Scientist: The target is a Fis family transcriptional regulator from a Deltaproteobacteria bacterium.

Its sequence is: MGHRSFACALIVVAACGTDPSGPGGGDDDDNPGAGEPAELMGITGAHNAVRADVDVEGMTWNTALAALATGFIADCAFEHSSSNERMGVAGFDYIGENLFSSGGFQPTGAQVTDAWASEKADYDYDSNSCNGVCGHYTQIVWRDSTDLGCAVKECNGGYIVSCEYGPGGNFNGQRPY

The starting minibinder is: MKVKYLKKGDKITLDLPGGIETYTALELKEKKDEDDNIMYLAIVKDSKGDDVAILFRAEQLVN

Modelled complex:
Amino acid sequence: MGHRSFACALIVVAACGTDPSGPGGGDDDDNPGAGEPAELMGITGAHNAVRADVDVEGMTWNTALAALATGFIADCAFEHSSSNERMGVAGFDYIGENLFSSGGFQPTGAQVTDAWASEKADYDYDSNSCNGVCGHYTQIVWRDSTDLGCAVKECNGGYIVSCEYGPGGNFNGQRPY
Amino acid sequence: MKVKYLKKGDKITLDLPGGIETYTALELKEKKDEDDNIMYLAIVKDSKGDDVAILFRAEQLVN
């Protein structure tokens, strides 16, 4: 009785130690947002919904771009990284960037995306012109951008979100799609 | 001042762990959260002249 009492079985079932299958859960391979942090879950899908509205192919989450975004916001600076910091890194010649902040509440990936995409109302496709600010929206729908990676950081009860896009968009004189 | 009174050209100062930063307001848009509470989206220019977005609660005060 005593030496069959779980001591051996439970020790051998150290496989109950967890999540050996956590990496590469099969469904994540088919999910363009696989690898998103829980805090931003759905941000890739939200971007892709905005892109689908204008018949632009969806983007895929990129962990190297997410790591870049993490590094850019690590000190709670709410300013764009320099273009030089976004050239020739993470496997891209040029990387685009969108920034967002909120105070006193944690944003969702959908809120962040909606904030940027709301600039569509100011964008005139036929003239490729903007009445105000449109660069966050045009980067989201930039046809040649194939990858995104984002990070979120809590900063004194507020939050900073950065998304990095590869290849970067918003070239002067070019339509996003 | 309450965020809803921001006008183009107003300065917004954020007290960040990396220091105090000042932004220039470009646009203000009314939004709602999932519970239909009013929020304000400010599009602002950072110190490098680049655009960023800040989402505020309706009651939030800005400098």

Colleague: All the structures and binding outcomes here are computed predictions, not measurements.

Scientist: Does p.Asp51Glu/p.Leu55Tyr reduce the binder's affinity for the target?

Colleague: Yes, predicted affinity falls sharply. Both positions lie on the binder's fourth strand. Asp51 hydrogen-bonds through its backbone to target His80 and His136, while Leu55 pairs backbones with target Ser101 and rests against Phe100 and Phe105. The mutant has no reliable bound structure. Tyrosine may fit leucine's place poorly, but either substitution could be responsible.

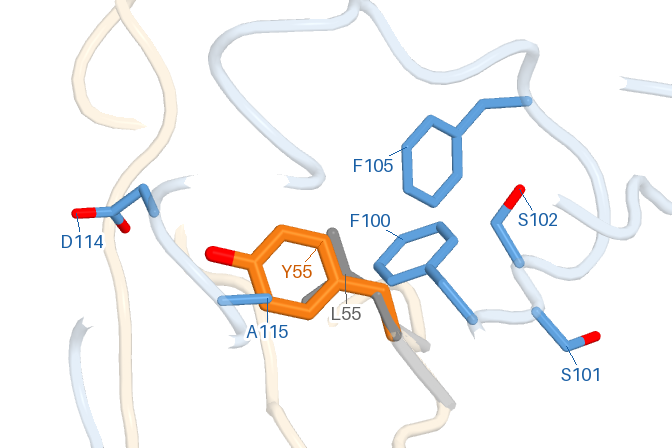
Binder p.Leu55Tyr near target Phe100 and Phe105, with the old side chain gray, the new one orange and target residues blue. Here and below, any dashes link polar atoms that lie close in one sampled model; the discussion ignores those that don't recur across predictions.

Scientist: Would p.Leu41Phe/p.Asp50Leu be a stronger or a weaker candidate than the starting design?

Colleague: Much weaker, the prediction suggests. Binder Leu41, on the third strand, sits against target Ala115, and binder Asp50, on the fourth, against target His80. The mutant cannot be placed with confidence. Crowding by the phenylalanine ring is one possible cause, and losing a polar partner for the histidine is another.

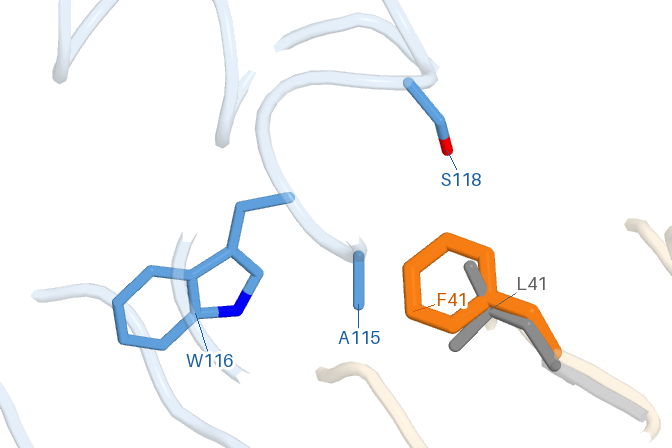
Binder p.Leu41Phe with target Ala115, Trp116 and Ser118.

Scientist: Suppose someone swaps in p.Leu26Tyr/p.Ser47Arg/p.Arg57Ala. Is that an upgrade for binding?

Colleague: No, a large predicted downgrade. The binder's new loop residue Arg47 forms a salt bridge with target Glu79, but Ala57 only grazes target Phe105, where arginine lies against it. Binder position 26 loses its faint contact with target Val133, and binder Leu16 comes away from target Phe78. The new charge pair apparently cannot make up for the lost packing.

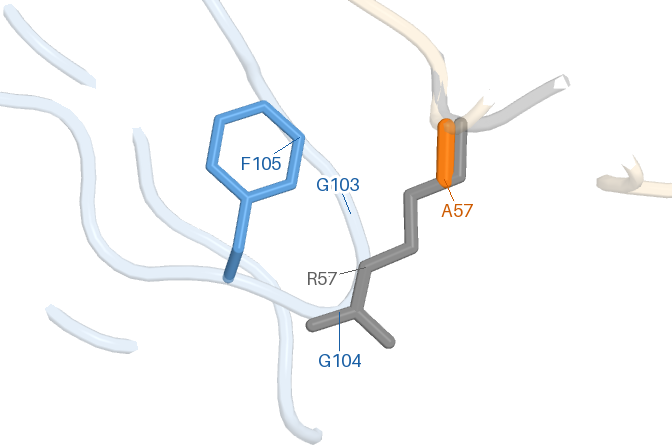
Binder p.Arg57Ala beside target Gly103, Gly104 and Phe105.

Scientist: Would p.Glu34Arg/p.Asp51Phe/p.Leu55Ser disrupt binding?

Colleague: Yes, modelled binding is severely disrupted, with no convincing complex. Binder Glu34, in a loop, merely brushes target Thr108, so the fourth-strand substitutions are likelier causes. A small, polar serine would give up leucine's hydrophobic contact with target Phe100 and Phe105, though its effect is not isolated.

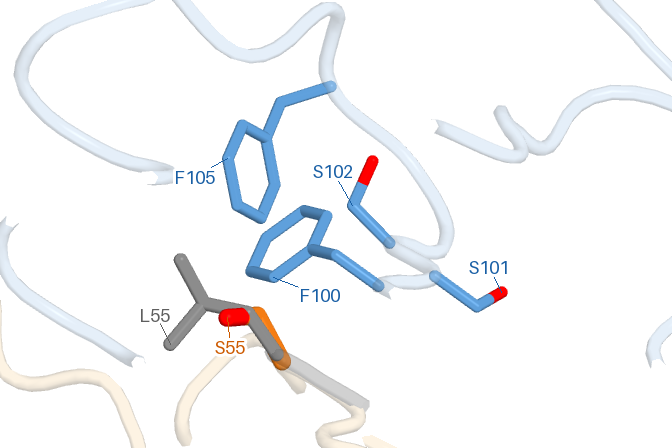
Binder p.Leu55Ser with target Phe100, Ser101 and Phe105.

Scientist: Does p.Lys31Met reduce affinity?

Colleague: No, it raises the predicted affinity and becomes the running best. Lys31, on the binder's second strand, forms a salt bridge with target Asp114. Methionine instead lies against both Asp114 and Ala115. Exposed salt bridges often contribute little because water competes for the charges, so covering this surface with a flexible, nonpolar chain may be worth more.

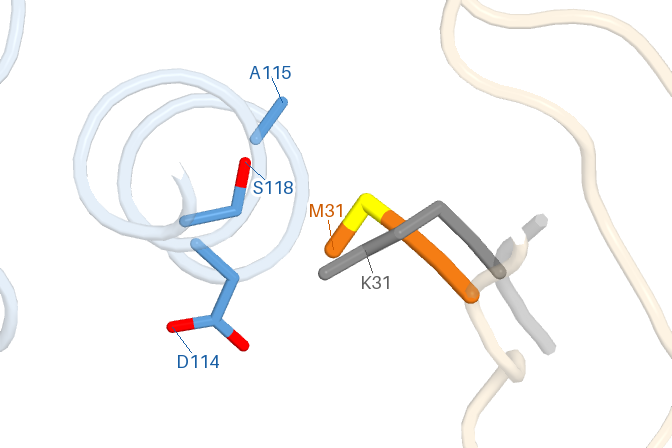
Binder p.Lys31Met beside target Asp114, Ala115 and Ser118.

Scientist: On that background, is p.Tyr23Leu/p.Asp46Asn/p.Ile54Ser a stronger or a weaker candidate?

Colleague: Weaker, by prediction. Binder Leu23 still touches target Phe78 but lacks tyrosine's hydrogen bond to its backbone, which binder Asn46 now bonds to. Binder Ser54 hydrogen-bonds to target Ser101 but loses isoleucine's packing against Phe78. The fourth strand's backbone pairing also shifts, gaining target Gly103 and losing Leu99. New hydrogen bonds seem a poor exchange for hydrophobic cover around target Phe78.

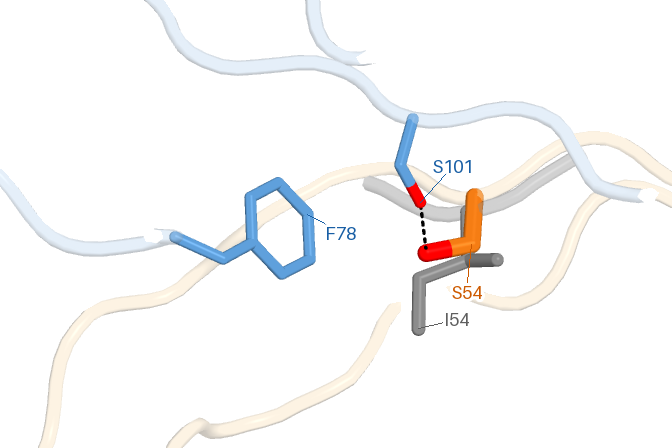
Binder p.Ile54Ser with target Phe78 and Ser101.

Scientist: Would swapping in p.Tyr23Phe/p.Met31Val be an upgrade?

Colleague: No, a steep computed downgrade, without a trustworthy bound arrangement. On the binder's second strand, Phe23 lacks the hydroxyl that can bond to target Phe78's backbone, and Val31 may be too short to cover target Asp114 and Ala115. Their effects cannot be separated.

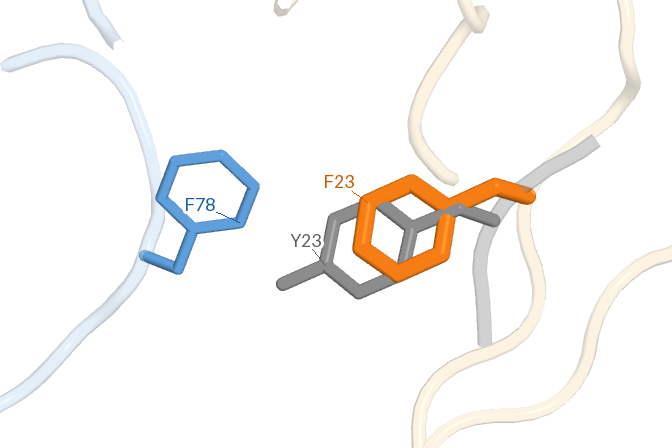
Binder p.Tyr23Phe beside target Phe78.

Scientist: Would p.Asp46Glu disrupt binding?

Colleague: Yes, binding is predicted to weaken. Asp46, on the binder's third strand, only skims target Glu79 and His80. The longer glutamate reaches both and hydrogen-bonds to the His80 backbone, but it also brings its negative charge close to Glu79. Repulsion may outweigh the added contact in this background.

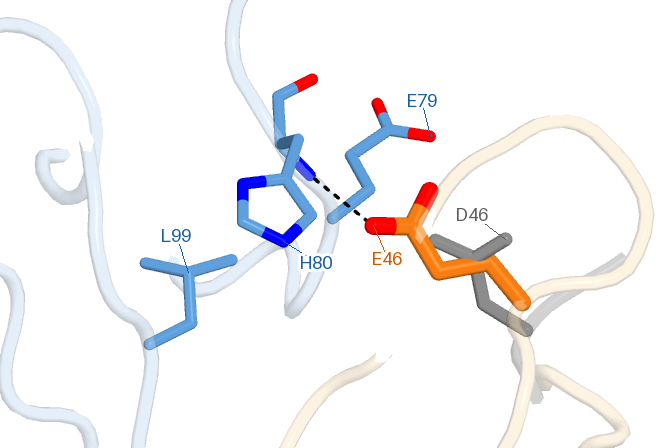
Binder p.Asp46Glu with target Glu79, His80 and Leu99.

Scientist: Does p.Gly18Lys/p.Arg57Lys lower affinity?

Colleague: No, computed affinity rises, and both join the running best. Binder Gly18, in a loop, makes no lasting contact, whereas Lys18 forms a salt bridge with target Asp75. Binder Lys57 loses arginine's hydrogen bond to the backbone of target Gly104 but stays against Phe105, and binder Gln60 gains a bond to the backbone of target Gly103. The salt bridge plausibly helps, although neither substitution appears alone.

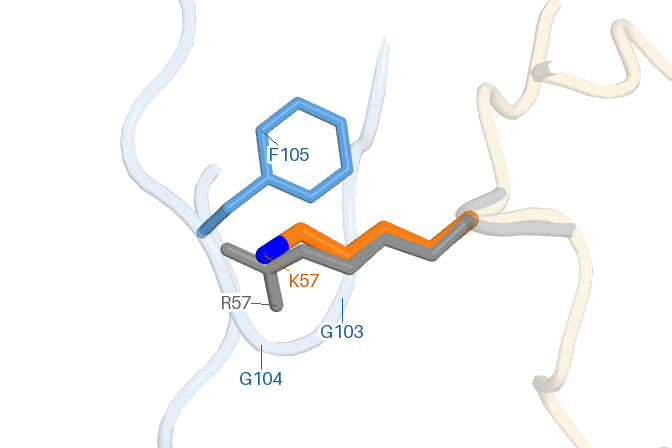
Binder p.Arg57Lys near target Gly103, Gly104 and Phe105.

Scientist: Would p.Leu55Ile/p.Lys57Phe make a stronger or a weaker candidate?

Colleague: Far weaker in the prediction, with no dependable placement. Binder Leu55 and Lys57 both lean on target Phe105. Isoleucine branches closer to the backbone and phenylalanine is bulkier than lysine, so shape may matter more here than hydrophobicity alone.

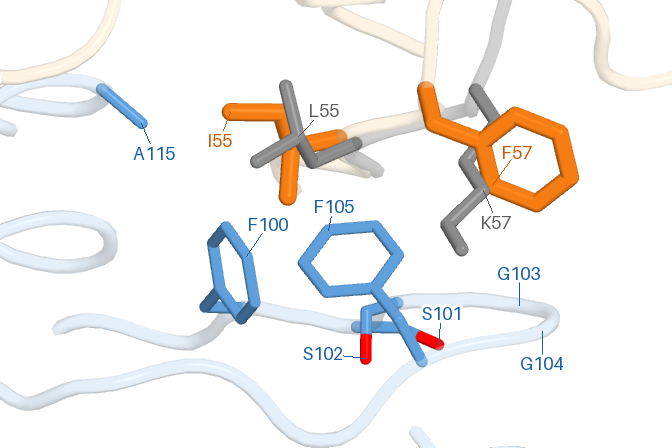
Binder p.Leu55Ile/p.Lys57Phe with target Phe100, Ser101 and Phe105.

Scientist: Suppose the binder takes p.Leu26Met/p.Ala53Phe/p.Leu55Ala. An upgrade?

Colleague: No, a major predicted downgrade, and no credible complex emerges. Binder Leu26 hardly meets target Val133, but binder Ala53 pairs backbones with target Leu99 and Ser101. A large ring there might obstruct that pairing, while alanine at binder position 55 would remove most of the side chain touching target Phe100 and Phe105.

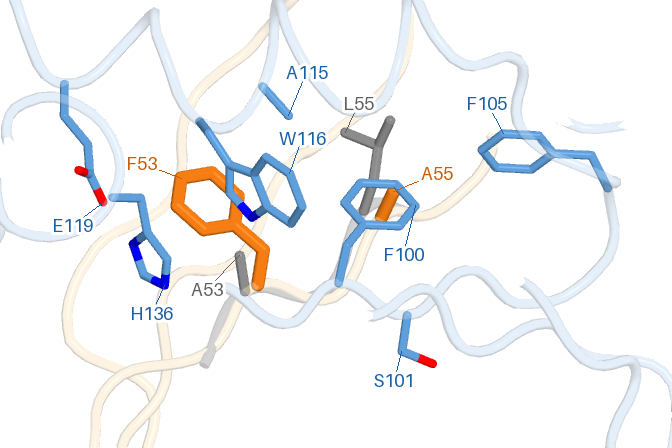
Binder p.Ala53Phe/p.Leu55Ala among target Phe100, Ser101, Phe105 and Trp116.

Scientist: Would p.Lys4Ile/p.Gln60Ile disrupt binding?

Colleague: Yes, expected binding declines. Both sit in binder loops, and position 4 has no stable target contact with either side chain. Ile60 loses glutamine's hydrogen bond to the backbone of target Gly103. That is the visible change, but it need not be the cause, since isoleucine might simply suit these loops poorly.

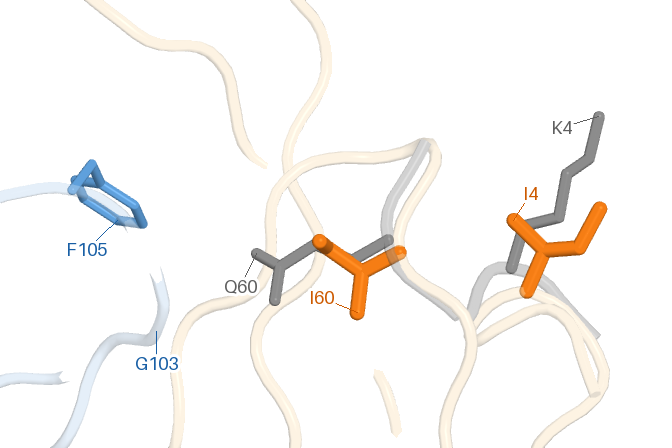
Binder p.Lys4Ile/p.Gln60Ile with target Gly103 and Phe105.

Scientist: Does p.Asp15Gln/p.Leu26Val/p.Leu55Thr reduce affinity?

Colleague: Yes, predicted affinity drops greatly, leaving the binding mode uncertain. Asp15, on the binder's first strand, bonds to target Asn156 through its backbone, which glutamine could also do, and binder Leu26 is peripheral. Suspicion therefore falls on the shorter, more polar threonine facing target Phe100 and Phe105, though that is unproven.

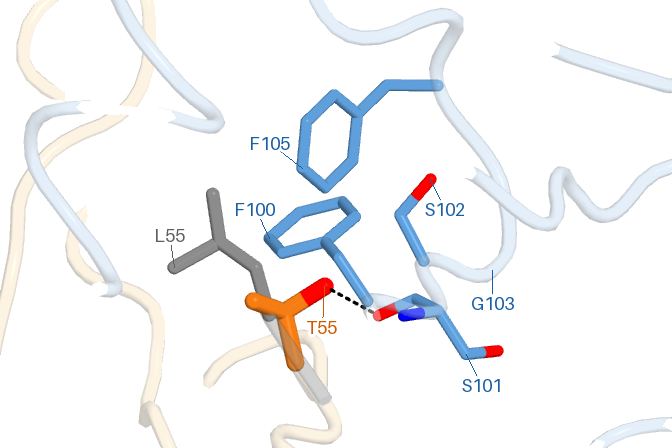
Binder p.Leu55Thr beside target Phe100, Ser101 and Phe105.

Scientist: Is p.Tyr23Asp/p.Ala53Lys a stronger or a weaker candidate?

Colleague: Much weaker as modelled, with no reliable fit. Aspartate removes the binder's ring against target Phe78, and lysine puts a long, charged chain where the binder's backbone meets target Leu99 and Ser101. Either charge could be costly to bury.

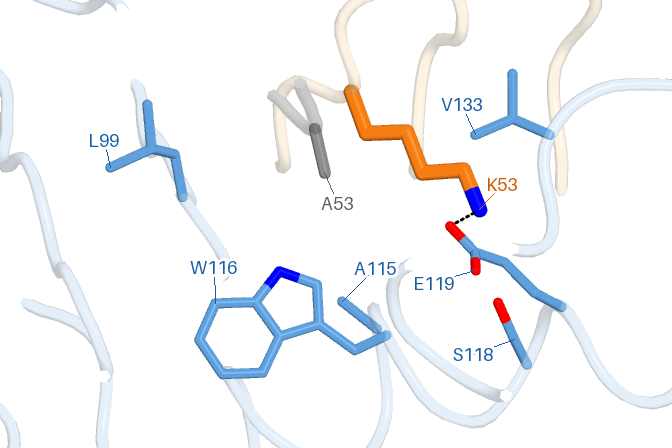
Binder p.Ala53Lys among target Leu99, Trp116, Glu119 and Val133.

Scientist: Suppose someone introduces p.Val44Ala/p.Asp46Glu/p.Asp51Asn. Is that an upgrade?

Colleague: Yes, a predicted upgrade, and all three enter the running best. Binder position 44, on the third strand, has no consistent target contact before or after. Binder Asn51 keeps aspartate's backbone bonds to target His80 and His136 and its contact with Val133. Binder Glu46 meets target Glu79 and His80 just as it does alone, where it is unfavorable. The contacts do not explain the reversal, though removing the negative charge at 51 might make Glu46 easier to accommodate.

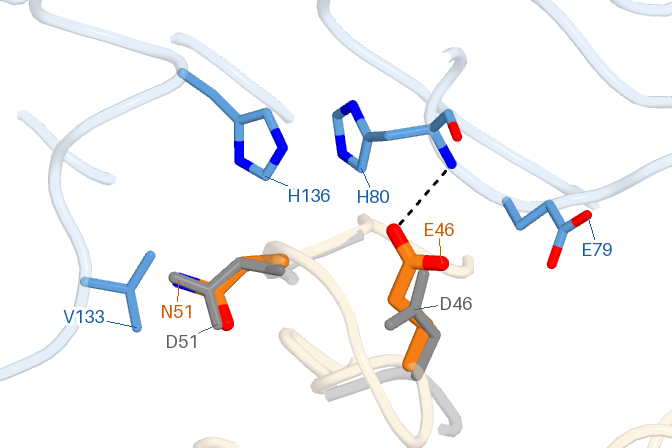
Binder p.Asp46Glu/p.Asp51Asn with target Glu79, His80, Val133 and His136.

Scientist: Would p.Ile43Leu disrupt binding?

Colleague: No, predicted binding looks undisturbed, and the running best keeps isoleucine. Both side chains reach target Val133 from the binder's third strand. Leucine also touches target Glu119, to no evident benefit.

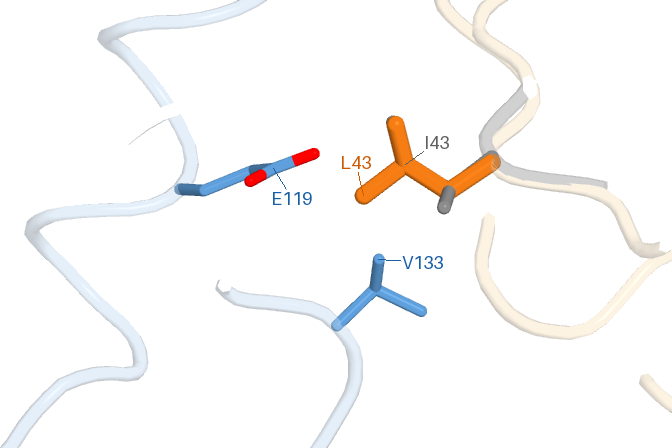
Binder p.Ile43Leu beside target Glu119 and Val133.

Scientist: Does p.Phe56Tyr reduce affinity?

Colleague: No, it leaves computed affinity about as it is and is not carried forward. Either ring at this fourth-strand binder position only grazes target Phe105, so the added hydroxyl probably has little to engage.

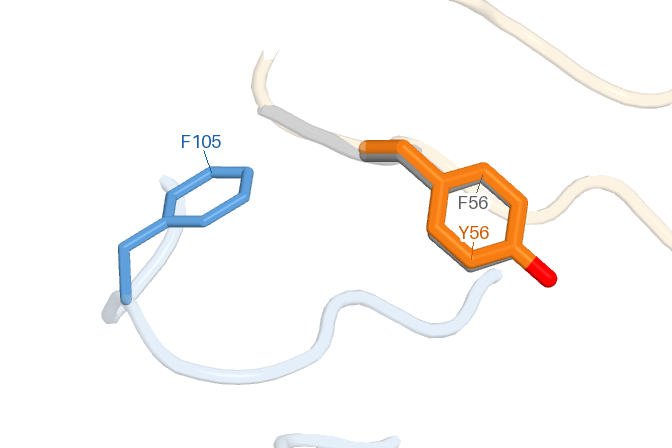
Binder p.Phe56Tyr near target Phe105.

Scientist: Would p.Ile43Leu/p.Phe56Tyr/p.Gln60Ala be stronger or weaker?

Colleague: Neither; it is predicted to be roughly equivalent, so the running best stands. Binder Leu43 and Tyr56 behave as they do singly, binder Met31 gains contact with target Ser118, and binder Ala60 loses the bond to target Gly103. That bond thus seems dispensable, and its loss may not account for the decline with p.Lys4Ile/p.Gln60Ile.

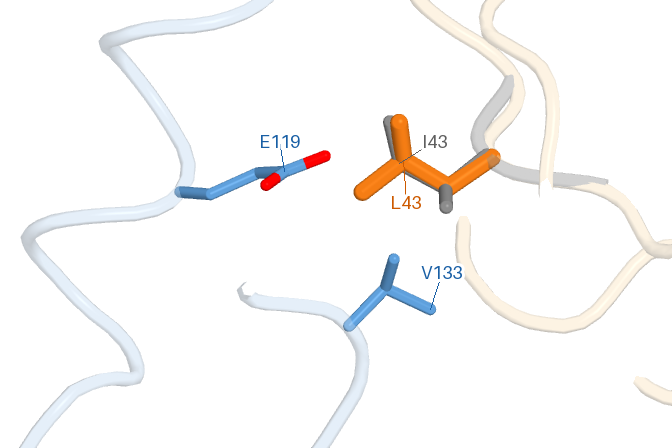
Binder p.Ile43Leu in the combined mutant, with target Glu119 and Val133.

Scientist: Which design is best overall?

Colleague: The one carrying p.Gly18Lys/p.Lys31Met/p.Val44Ala/p.Asp46Glu/p.Asp51Asn/p.Arg57Lys. It is predicted to bind far better than the start, with a confidently modelled interface.

Its sequence is: MKVKYLKKGDKITLDLPKGIETYTALELKEMKDEDDNIMYLAIAKESKGDNVAILFKAEQLVN

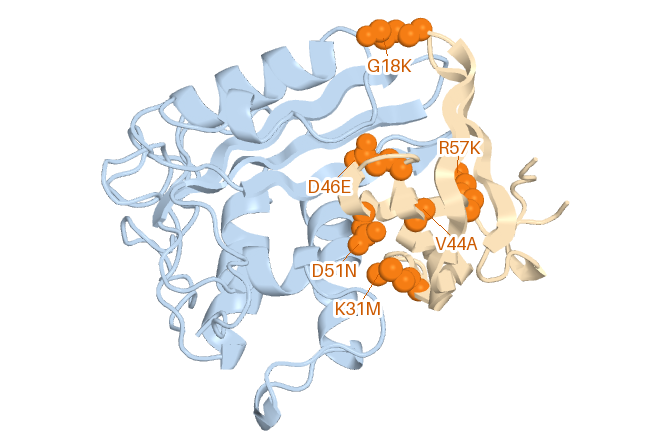
The whole final complex, with the target pale blue, the binder pale orange and side chains that differ from the start as orange spheres.

Scientist: What does this target want from a binder?

Colleague: The predictions favor a fourth strand whose Ala53 and Leu55 pair backbones with the target strand at Leu99 and Ser101, flanked by hydrophobic packing. Binder Leu14, Tyr23, Val52 and Ile54 gather around target Phe78. Binder Leu55 covers target Phe100 and Phe105, with the long chains of binder Met39 and Lys57 also against Phe105.

Methionine is favored over lysine at binder position 31, against target Asp114 and Ala115, and is the only gain traced to a single substitution. Binder Lys18 is favored together with Lys57, though in the final model it rests against target Asp75 without the salt bridge. Binder Glu46 is favored only alongside Ala44 and Asn51.

The predictions argue against replacing binder Leu55 or Tyr23, enlarging binder Ala53, or trading packing on the target's phenylalanines for polar contacts. Those warnings come from mutants with several substitutions, so they are consistent patterns rather than isolated effects.